# Side-chain swaps in a minibinder against a hemerythrin family protein

The target was a cation-binding hemerythrin HHE family protein from Candidatus Accumulibacter.

Target sequence: MPANVIIILLINELHEMAGKIRENGRNSRLQTKRPGVYPQTYWTDDTMASLVWSAALEIGHTEIDNDHRAMVGLLNRLQEASERSDRLATQAVLVELETLTRDHFAREEQLMLDIHYEFSARHQKEHVHLFDEVRAQIEEMNEGIVSAAAIAGFIKRWLIDHVETSDRQLATALARWRSNPL

Starting binder sequence: MFERYLRMTEDELVRELRAIRQGVIEDIRRRGGSEEEVMDARFRFMVTEFFIVRALHRAKVEAAR

Modelled complex:
């Protein structure tokens, strides 16, 4: 199926999901208040040619924040290596990124176990989704279909979404657990 | 109807898709939906968004050849 047709079908599916969720809200007849404005993304231009680590990305857990900072650094190196067509550096950075990401997710999942985190299964689904998607894109890169810079951009966007939503939620739960471990 | 999405840059597309997701999340919260419902919606939208961006990358590579 041509890629343009796939894009249109998926966009239509996304709009249908939005409509169904809004329709359910009307039937429930709930109303109420609303949250404020969501934080802006820090990356508003192309595929984030370089990302500077910002305190706004910190969630307040030292080990996890260090992991996220190291991941951003590796993603910038991946993009730079891809842009200069350095295949050896690209492969080396991909190996480092895989190792760091796996260890990082293992640390998050252990924290979730330690506190019996209510949303552990959903959080782990996001981790699995990243690995599955990255593996598929690496296969396409080896076939010459996708660049390593595009993979870096994808992971950067994924990371910001995950940090700003799921990891902040976990950080809130960890802070509560420290105050009342039972 | 959705052909304008094919003319967007990747950054424009991602911003628009995230704005749609954010609007849905706000609607769920406005009607008093649970955090579980918010997380389910966020995951479903995020997965679909990633497939859209992946398809856009493929289309751009195909057009450059």
């Amino acid at each position: 199926m041509p890629a343009n047709v796939i894009i249109i079908l998926l966009i239509n599916e996304l709009h249908e999901m939005a409509g169904k969720i809004r329709e359910n809200g009307r039937n429930s007849r709930l109303q109420t208040k609303r949250p404020g404005v969501y934080p802006q993304t820090y990356w508003t231009d192309d595929t984030m040619a370089s990302l500077v680590w910002s305190a706004a990305l910190e969630i307040g857990h030292t080990e996890i924040d260090n992991d996220h900072r190291a991941m951003v650094g590796l993603l910038n190196r991946l993009q730079e290596a891809s842009e200069r067509s350095d295949r050896l550096a690209t492969q080396a950075v991909l190996v480092e990124l895989e190792t760091l990401t796996r260890d990082h997710f293992a640390r998050e999942e252990q924290l979730m176990l330690d506190i019996h985190y209510e949303f552990s299964a959903r959080h782990q689904k996001e981790h699995v989704h990243l690995f599955d998607e990255v593996r598929a894109q690496i296969e396409e890169m080896n076939e010459g279909i996708v660049s390593a810079a595009a993979i870096a951009g994808f992971i950067k966007r994924w990371l910001i979404d995950h940090v700003e939503t799921s990891d902040r939620q976990l950080a809130t739960a960890l802070a509560r657990w420290r105050s009342n471990p039972l | 109807m959705f052909e304008r999405y094919l003319r967007m840059t990747e950054d424009e597309l991602v911003r628009e898709l995230r704005a749609i997701r954010q609007g849905v999340i706000e609607d769920i919260r406005r009607r008093g939906g649970s955090e579980e419902e918010v997380m389910d919606a966020r995951f479903r939208f995020m997965v679909t968004e990633f497939f859209i961006v992946r398809a856009l990358h493929r289309a751009k590579v195909e057009a450059a050849r």

All structures and binding outcomes described here were predicted by a computational model, and none was measured.

## The N-terminal segment and the aromatic patch

The first mutant combined Y5D with A41S and was predicted to bind about as well as the starting design. In the binder's first helix, Tyr5 had rested against target Ile11 and hydrogen-bonded to target His15, whereas aspartate found no lasting partner. Position 41, in the third helix, only grazed target Ile21 as either alanine or serine. The binder shifted and its Arg42 gained a salt bridge to target Asp161, which may have offset the losses. Neither swap was kept, so the starting design remained the parent sequence.

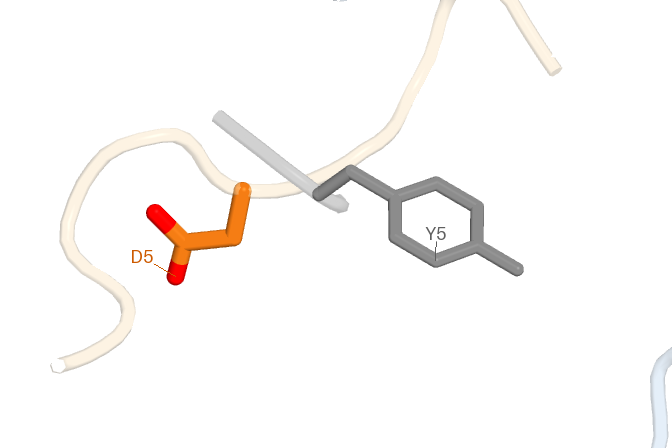
Y5D, with the old binder laid onto the new pose, the old side chain gray and the new one orange; target residues, blue in close-ups, are too distant to appear here. Here and below, any dashes link polar atoms that lie close in one sampled model; the discussion ignores those that don't recur across predictions.

F50L also left computed binding essentially unchanged. Phe50, in the binder's third helix, had lain against target His129, Phe154 and Trp158, and leucine reached only Phe154. A ring would seem the natural partner for this aromatic patch, but its wider reach apparently added little. The parent sequence kept phenylalanine.

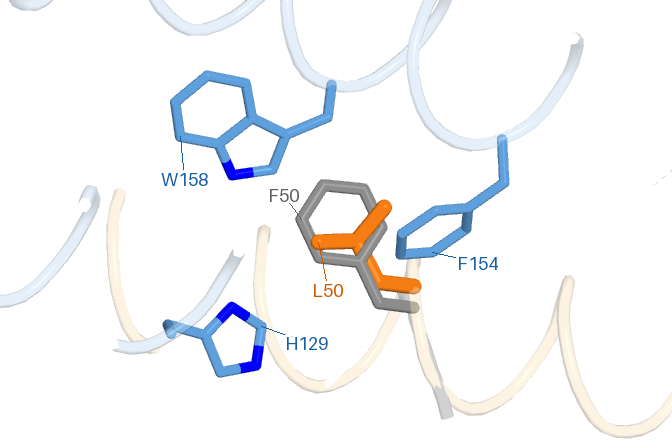
F50L beside target His129, Phe154 and Trp158.

## Charged residues along the target's C-terminal helices

With R21H and R54K together, computed binding went down. Arg21, in the binder's second helix, had formed a salt bridge with target Asp161, while Arg54, in the third, had paired with target Glu133 and Glu140. The mutant could not be placed reliably, so its contacts were unknown. Histidine is shorter than arginine and mostly neutral, and lysine lacks the broad guanidinium group that can span neighboring carboxylates. Either swap could have been responsible, and both were dropped.

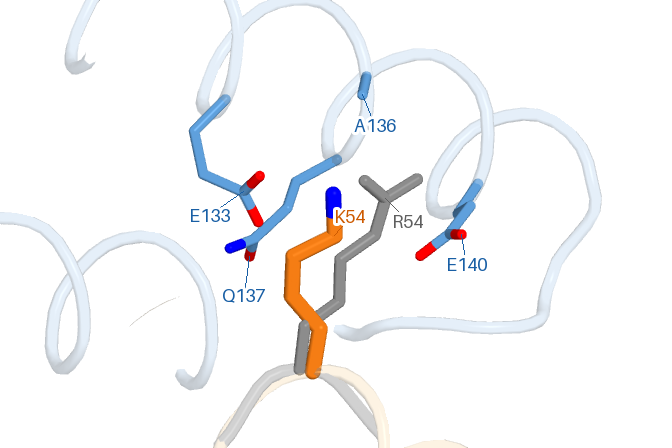
R54K, with the mutant laid onto the earlier design's pose, near target Glu133, Ala136, Gln137 and Glu140.

The M39K mutant was predicted to bind more weakly. Met39, early in the binder's third helix, had leaned against target Phe119 and Arg122, and no dependable arrangement emerged with lysine there. Methionine can cover both an aromatic ring and the aliphatic stem of an arginine. Lysine would bring a positive charge close to that arginine, a plausible reason for the decline. Methionine stayed.

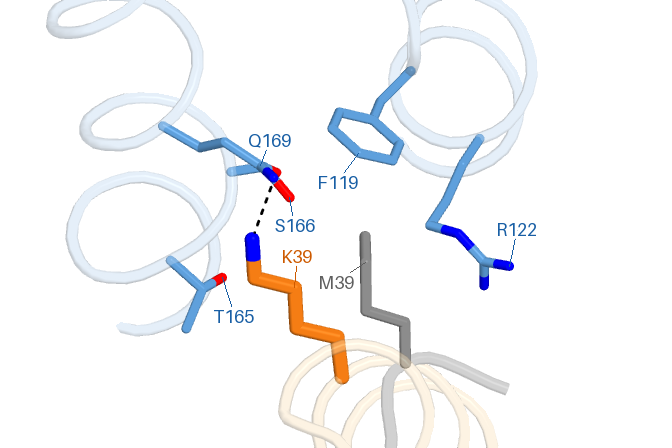
M39K among target Phe119, Arg122, Thr165, Ser166 and Gln169.

## The binder's loops and helix ends

Pairing F2T with I28L made no appreciable difference to predicted binding. Phe2, in the binder's opening loop, had spread over target Ile8, Ile11, Asn12 and His15, while threonine touched only Ile8. In the second helix, Leu28 preserved the isoleucine's contact with target Ile21 and also reached Gly25. The pose moved, and binder Arg31 gained a hydrogen bond to the backbone of target Arg22. Gains and losses may have balanced, and neither swap was carried forward.

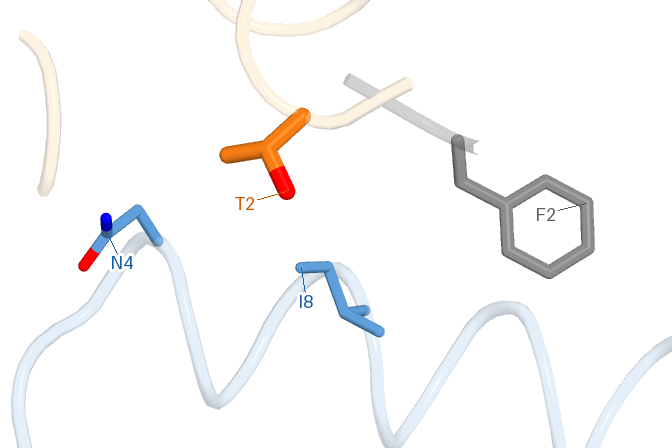
F2T near target Asn4 and Ile8, with the old binder laid onto the new pose.

Computed binding held level with G32M. This position, in the loop between the binder's second and third helices, had no persistent contact with the target as glycine or as methionine. The pose nevertheless changed: binder Glu10 traded target Arg157 for Lys125, and binder Arg21 traded target Asp161 for Glu133. Local contacts did not explain the movement, though the exchange suggested that this charged surface offered alternative pairings. The swap was set aside.

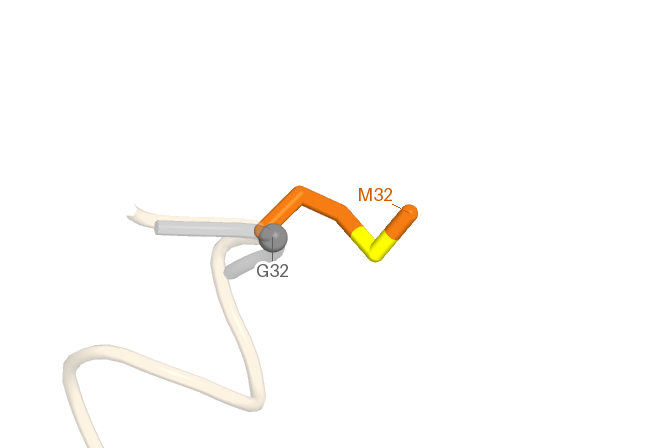
G32M, with the old binder laid onto the new pose and no target residue close enough to draw.

## The far end of the third helix

H57K lowered computed binding. Binder His57 had sat against target Ala150, and the lysine mutant gave no trustworthy pose from which to read new contacts. A compact, largely neutral ring may suit that small nonpolar surface better than a flexible, charged chain does. The parent sequence retained histidine.

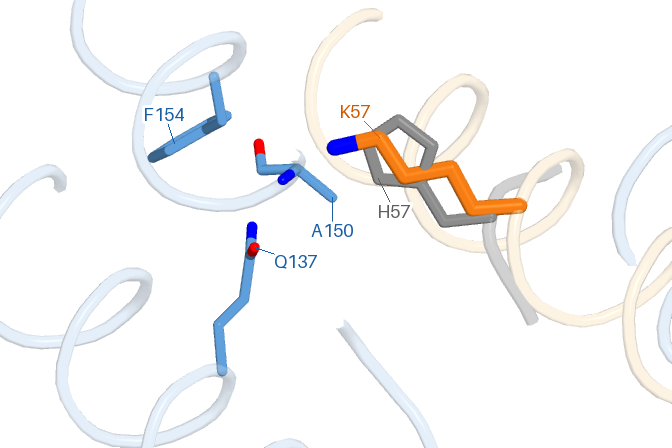
H57K, with the mutant laid onto the earlier design's pose, beside target Gln137, Ala150 and Phe154.

The F51A mutant was predicted to bind far more tightly. Binder Phe51 had pressed against target Leu10, which alanine only brushed. Elsewhere, binder Ile20 reached target His15, and binder Met39 left target Phe119 and picked up Thr165 and Ser166.

Removing a hydrophobic contact would usually be expected to cost something. One reading was that the ring had been too bulky for the space between the helices, and that a methyl group let the surrounding surfaces settle together. Alanine also favors helix formation. The contacts alone did not establish either explanation, but the gain belonged to this single swap, and the mutant became the parent sequence.

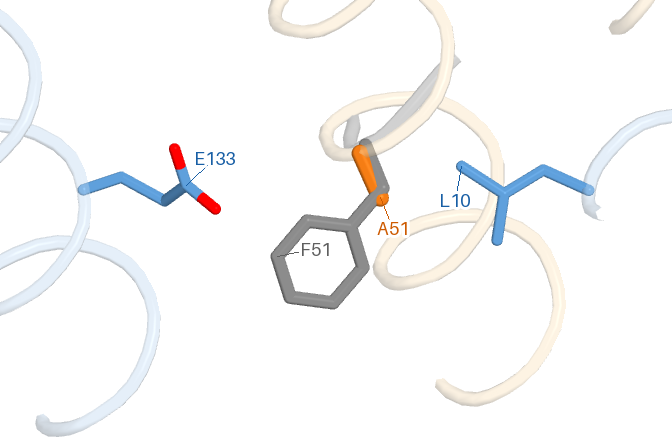
F51A with target Leu10 and Glu133.

## Around the target's N-terminal helix

On the new parent sequence, E26D left predicted binding where it was. Glu26, in the binder's second helix, had skimmed target Leu30, and the shorter aspartate lay against target Pro35 instead. The charge was preserved and one peripheral contact replaced another, which probably explained the indifference. The swap was not kept.

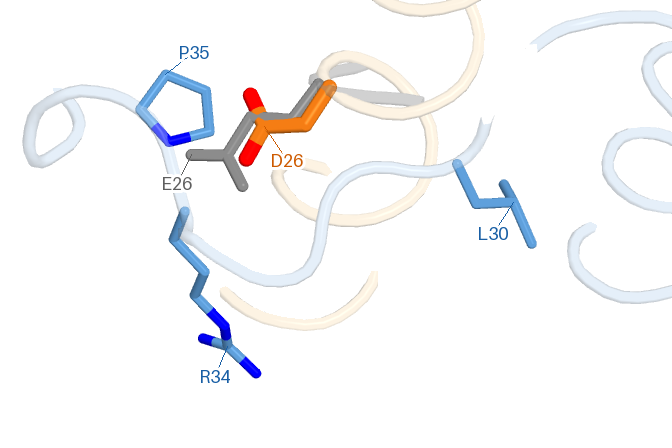
E26D near target Leu30, Arg34 and Pro35.

A59L was likewise neutral for computed binding. Near the end of the binder's third helix, Ala59 had touched target Ala3, and leucine extended that contact to Asn4 and Ile7. Farther away, binder Met39 returned to target Phe119 at the expense of Thr165 and Ser166. Covering more of the tip of the target helix seemed to bring no net benefit, so alanine remained.

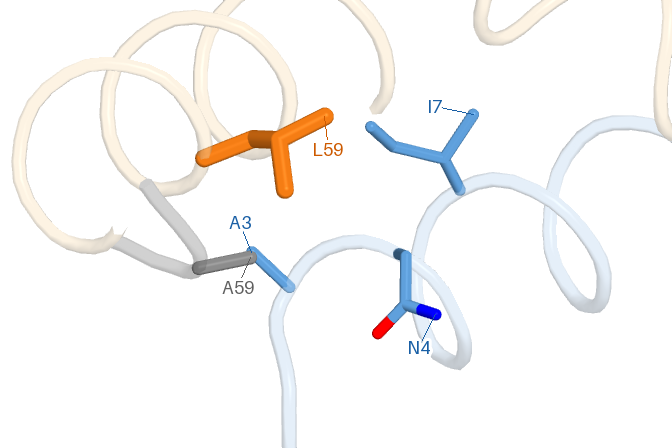
A59L against target Ala3, Asn4 and Ile7.

The I28E mutant was predicted to bind about as tightly as the parent sequence. Binder Ile28 had made a hydrophobic contact with target Ile21, which dwindled to a glancing touch with glutamate. A carboxylate is a poor partner for isoleucine, so the tolerance suggested a site exposed enough for the charge to stay in water. The swap went no further.

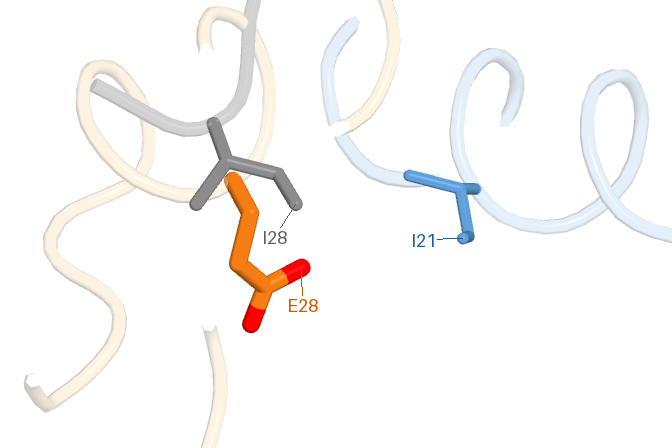
I28E next to target Ile21.

At the same position, I28W produced no clear change in computed binding and was not adopted. Tryptophan met target Ile21 just as isoleucine had, and binder Arg31 added a hydrogen bond to that residue's backbone. Taken with glutamate and the earlier leucine, this implied that binder position 28 was fairly insensitive to both size and charge.

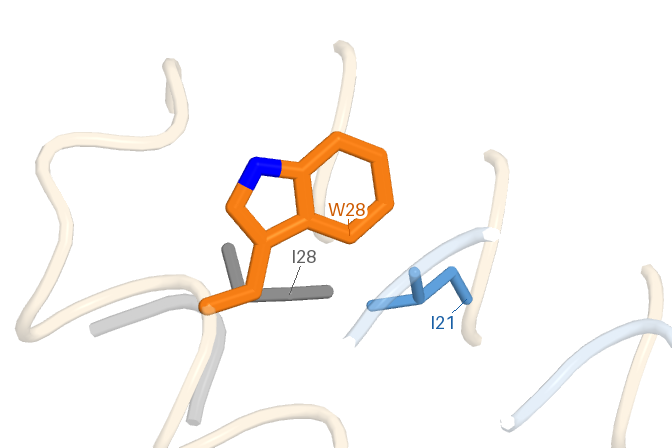
I28W next to target Ile21.

## The length of the third helix and the opening loop

When R44E and R58K were made together, computed binding went up by a large margin. Both lay in the binder's third helix. Arg44 had only skirted target Met17 and Ile21, and glutamate remained in marginal contact with Met17. Arg58 had touched target Ala3 and Ile145, whereas lysine gave up Ala3, stayed against Ile145 and formed a salt bridge with target Glu140.

That new ion pair was the most visible explanation. However, reversing the charge at position 44 could also have improved the electrostatic balance of an arginine-rich binder, and no mutant separated the two effects. Both swaps joined F51A in the parent sequence.

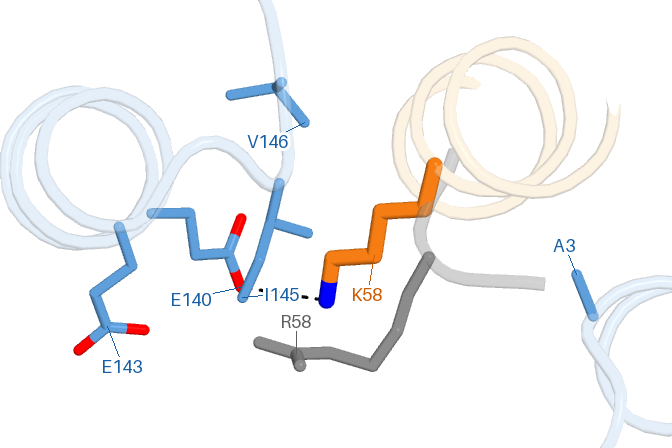
R58K with target Ala3, Glu140, Glu143, Ile145 and Val146.

Predicted binding stayed about the same after F50P. In this parent sequence, binder Phe50 had contacted target His129, Phe154, Arg157 and Trp158, while proline touched Glu133 and Phe154. The binder shifted, losing the hydrogen bond from its Tyr5 to target His15 and the salt bridge from its Asp11 to target Arg157. Proline also tends to bend a helix, and the contacts did not explain why all this was tolerated. Phenylalanine was retained.

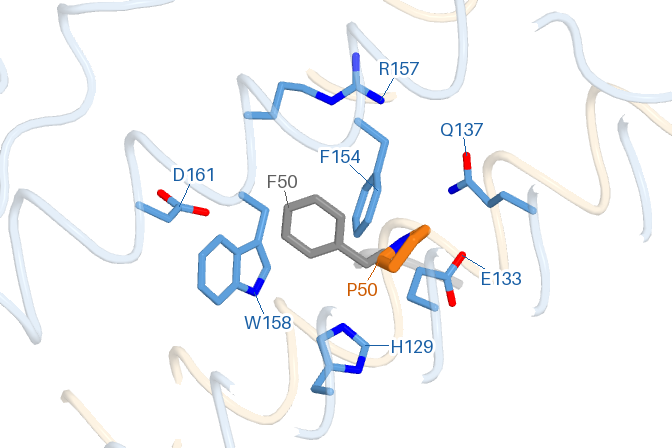
F50P, with the old binder laid onto the new pose, among target residues including His129, Glu133, Phe154, Arg157 and Trp158.

F2S neither raised nor lowered computed binding appreciably. Phe2, in the binder's opening loop, had made only faint contact with target His15 in this background, and serine sat against target Ile8 instead. As with the earlier threonine, a small polar residue served about as well as the ring, suggesting that this loop contributed little. The swap was not taken up.

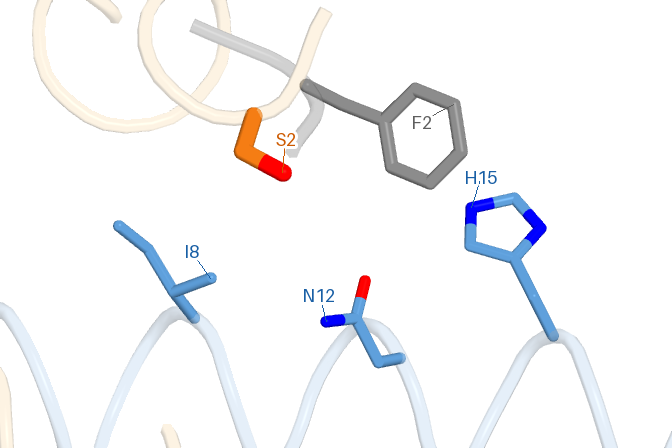
F2S near target Ile8, Asn12 and His15.

## The interface as a whole

The best design of the series carried F51A, R44E and R58K. It was predicted to bind far more tightly than the starting design, and its interface was modelled with confidence.

Final binder sequence: MFERYLRMTEDELVRELRAIRQGVIEDIRRRGGSEEEVMDARFEFMVTEFAIVRALHKAKVEAAR

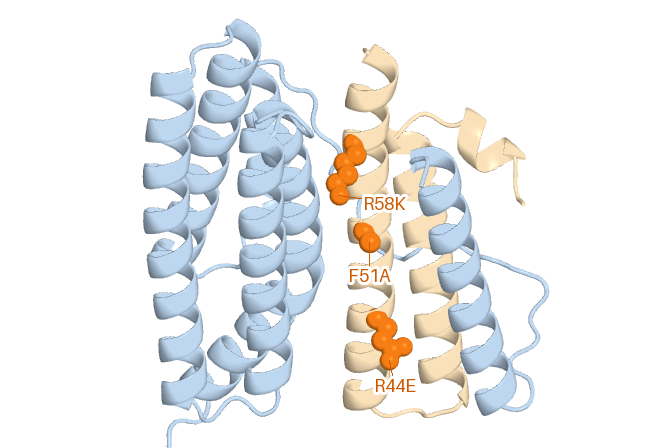
The whole final complex, with the target pale blue, the binder pale orange and the side chains that differ from the start shown as orange spheres.

The predictions favored a binder with a nonpolar face along the target's N-terminal helix. Binder Leu17, Ile20, Val24, Phe45, Thr48, Ile52 and Leu56 covered a strip formed by target Ile7, Leu10, Ile11, Leu14, Met17, Ala18 and Ile21, although none of those binder positions was varied. The clearest preference on this face was for a small side chain at binder position 51, opposite target Leu10, where alanine far outperformed phenylalanine.

Along the target's C-terminal helices, the favored design supplied complementary charges. Binder Glu10 and Asp11 met target Arg157, binder Asp40 met target Arg122, and binder Arg18, Arg21 and Arg42 gathered around target Asp161. Binder Arg54 bridged target Glu133 and Glu140, and binder Lys58 also reached Glu140, with the benefit of that lysine seen only alongside Glu44. Binder positions 2, 28 and 50 accepted quite different side chains, and extra bulk at 28 or 59 brought no predicted gain.

Overall, the predictions favored keeping methionine at binder position 39 against target Phe119 and Arg122, histidine at 57 against target Ala150 and Phe154, and arginines at 21 and 54. They argued against lysine at 39 or 57, against the combination of R21H and R54K, and against a bulky ring at 51.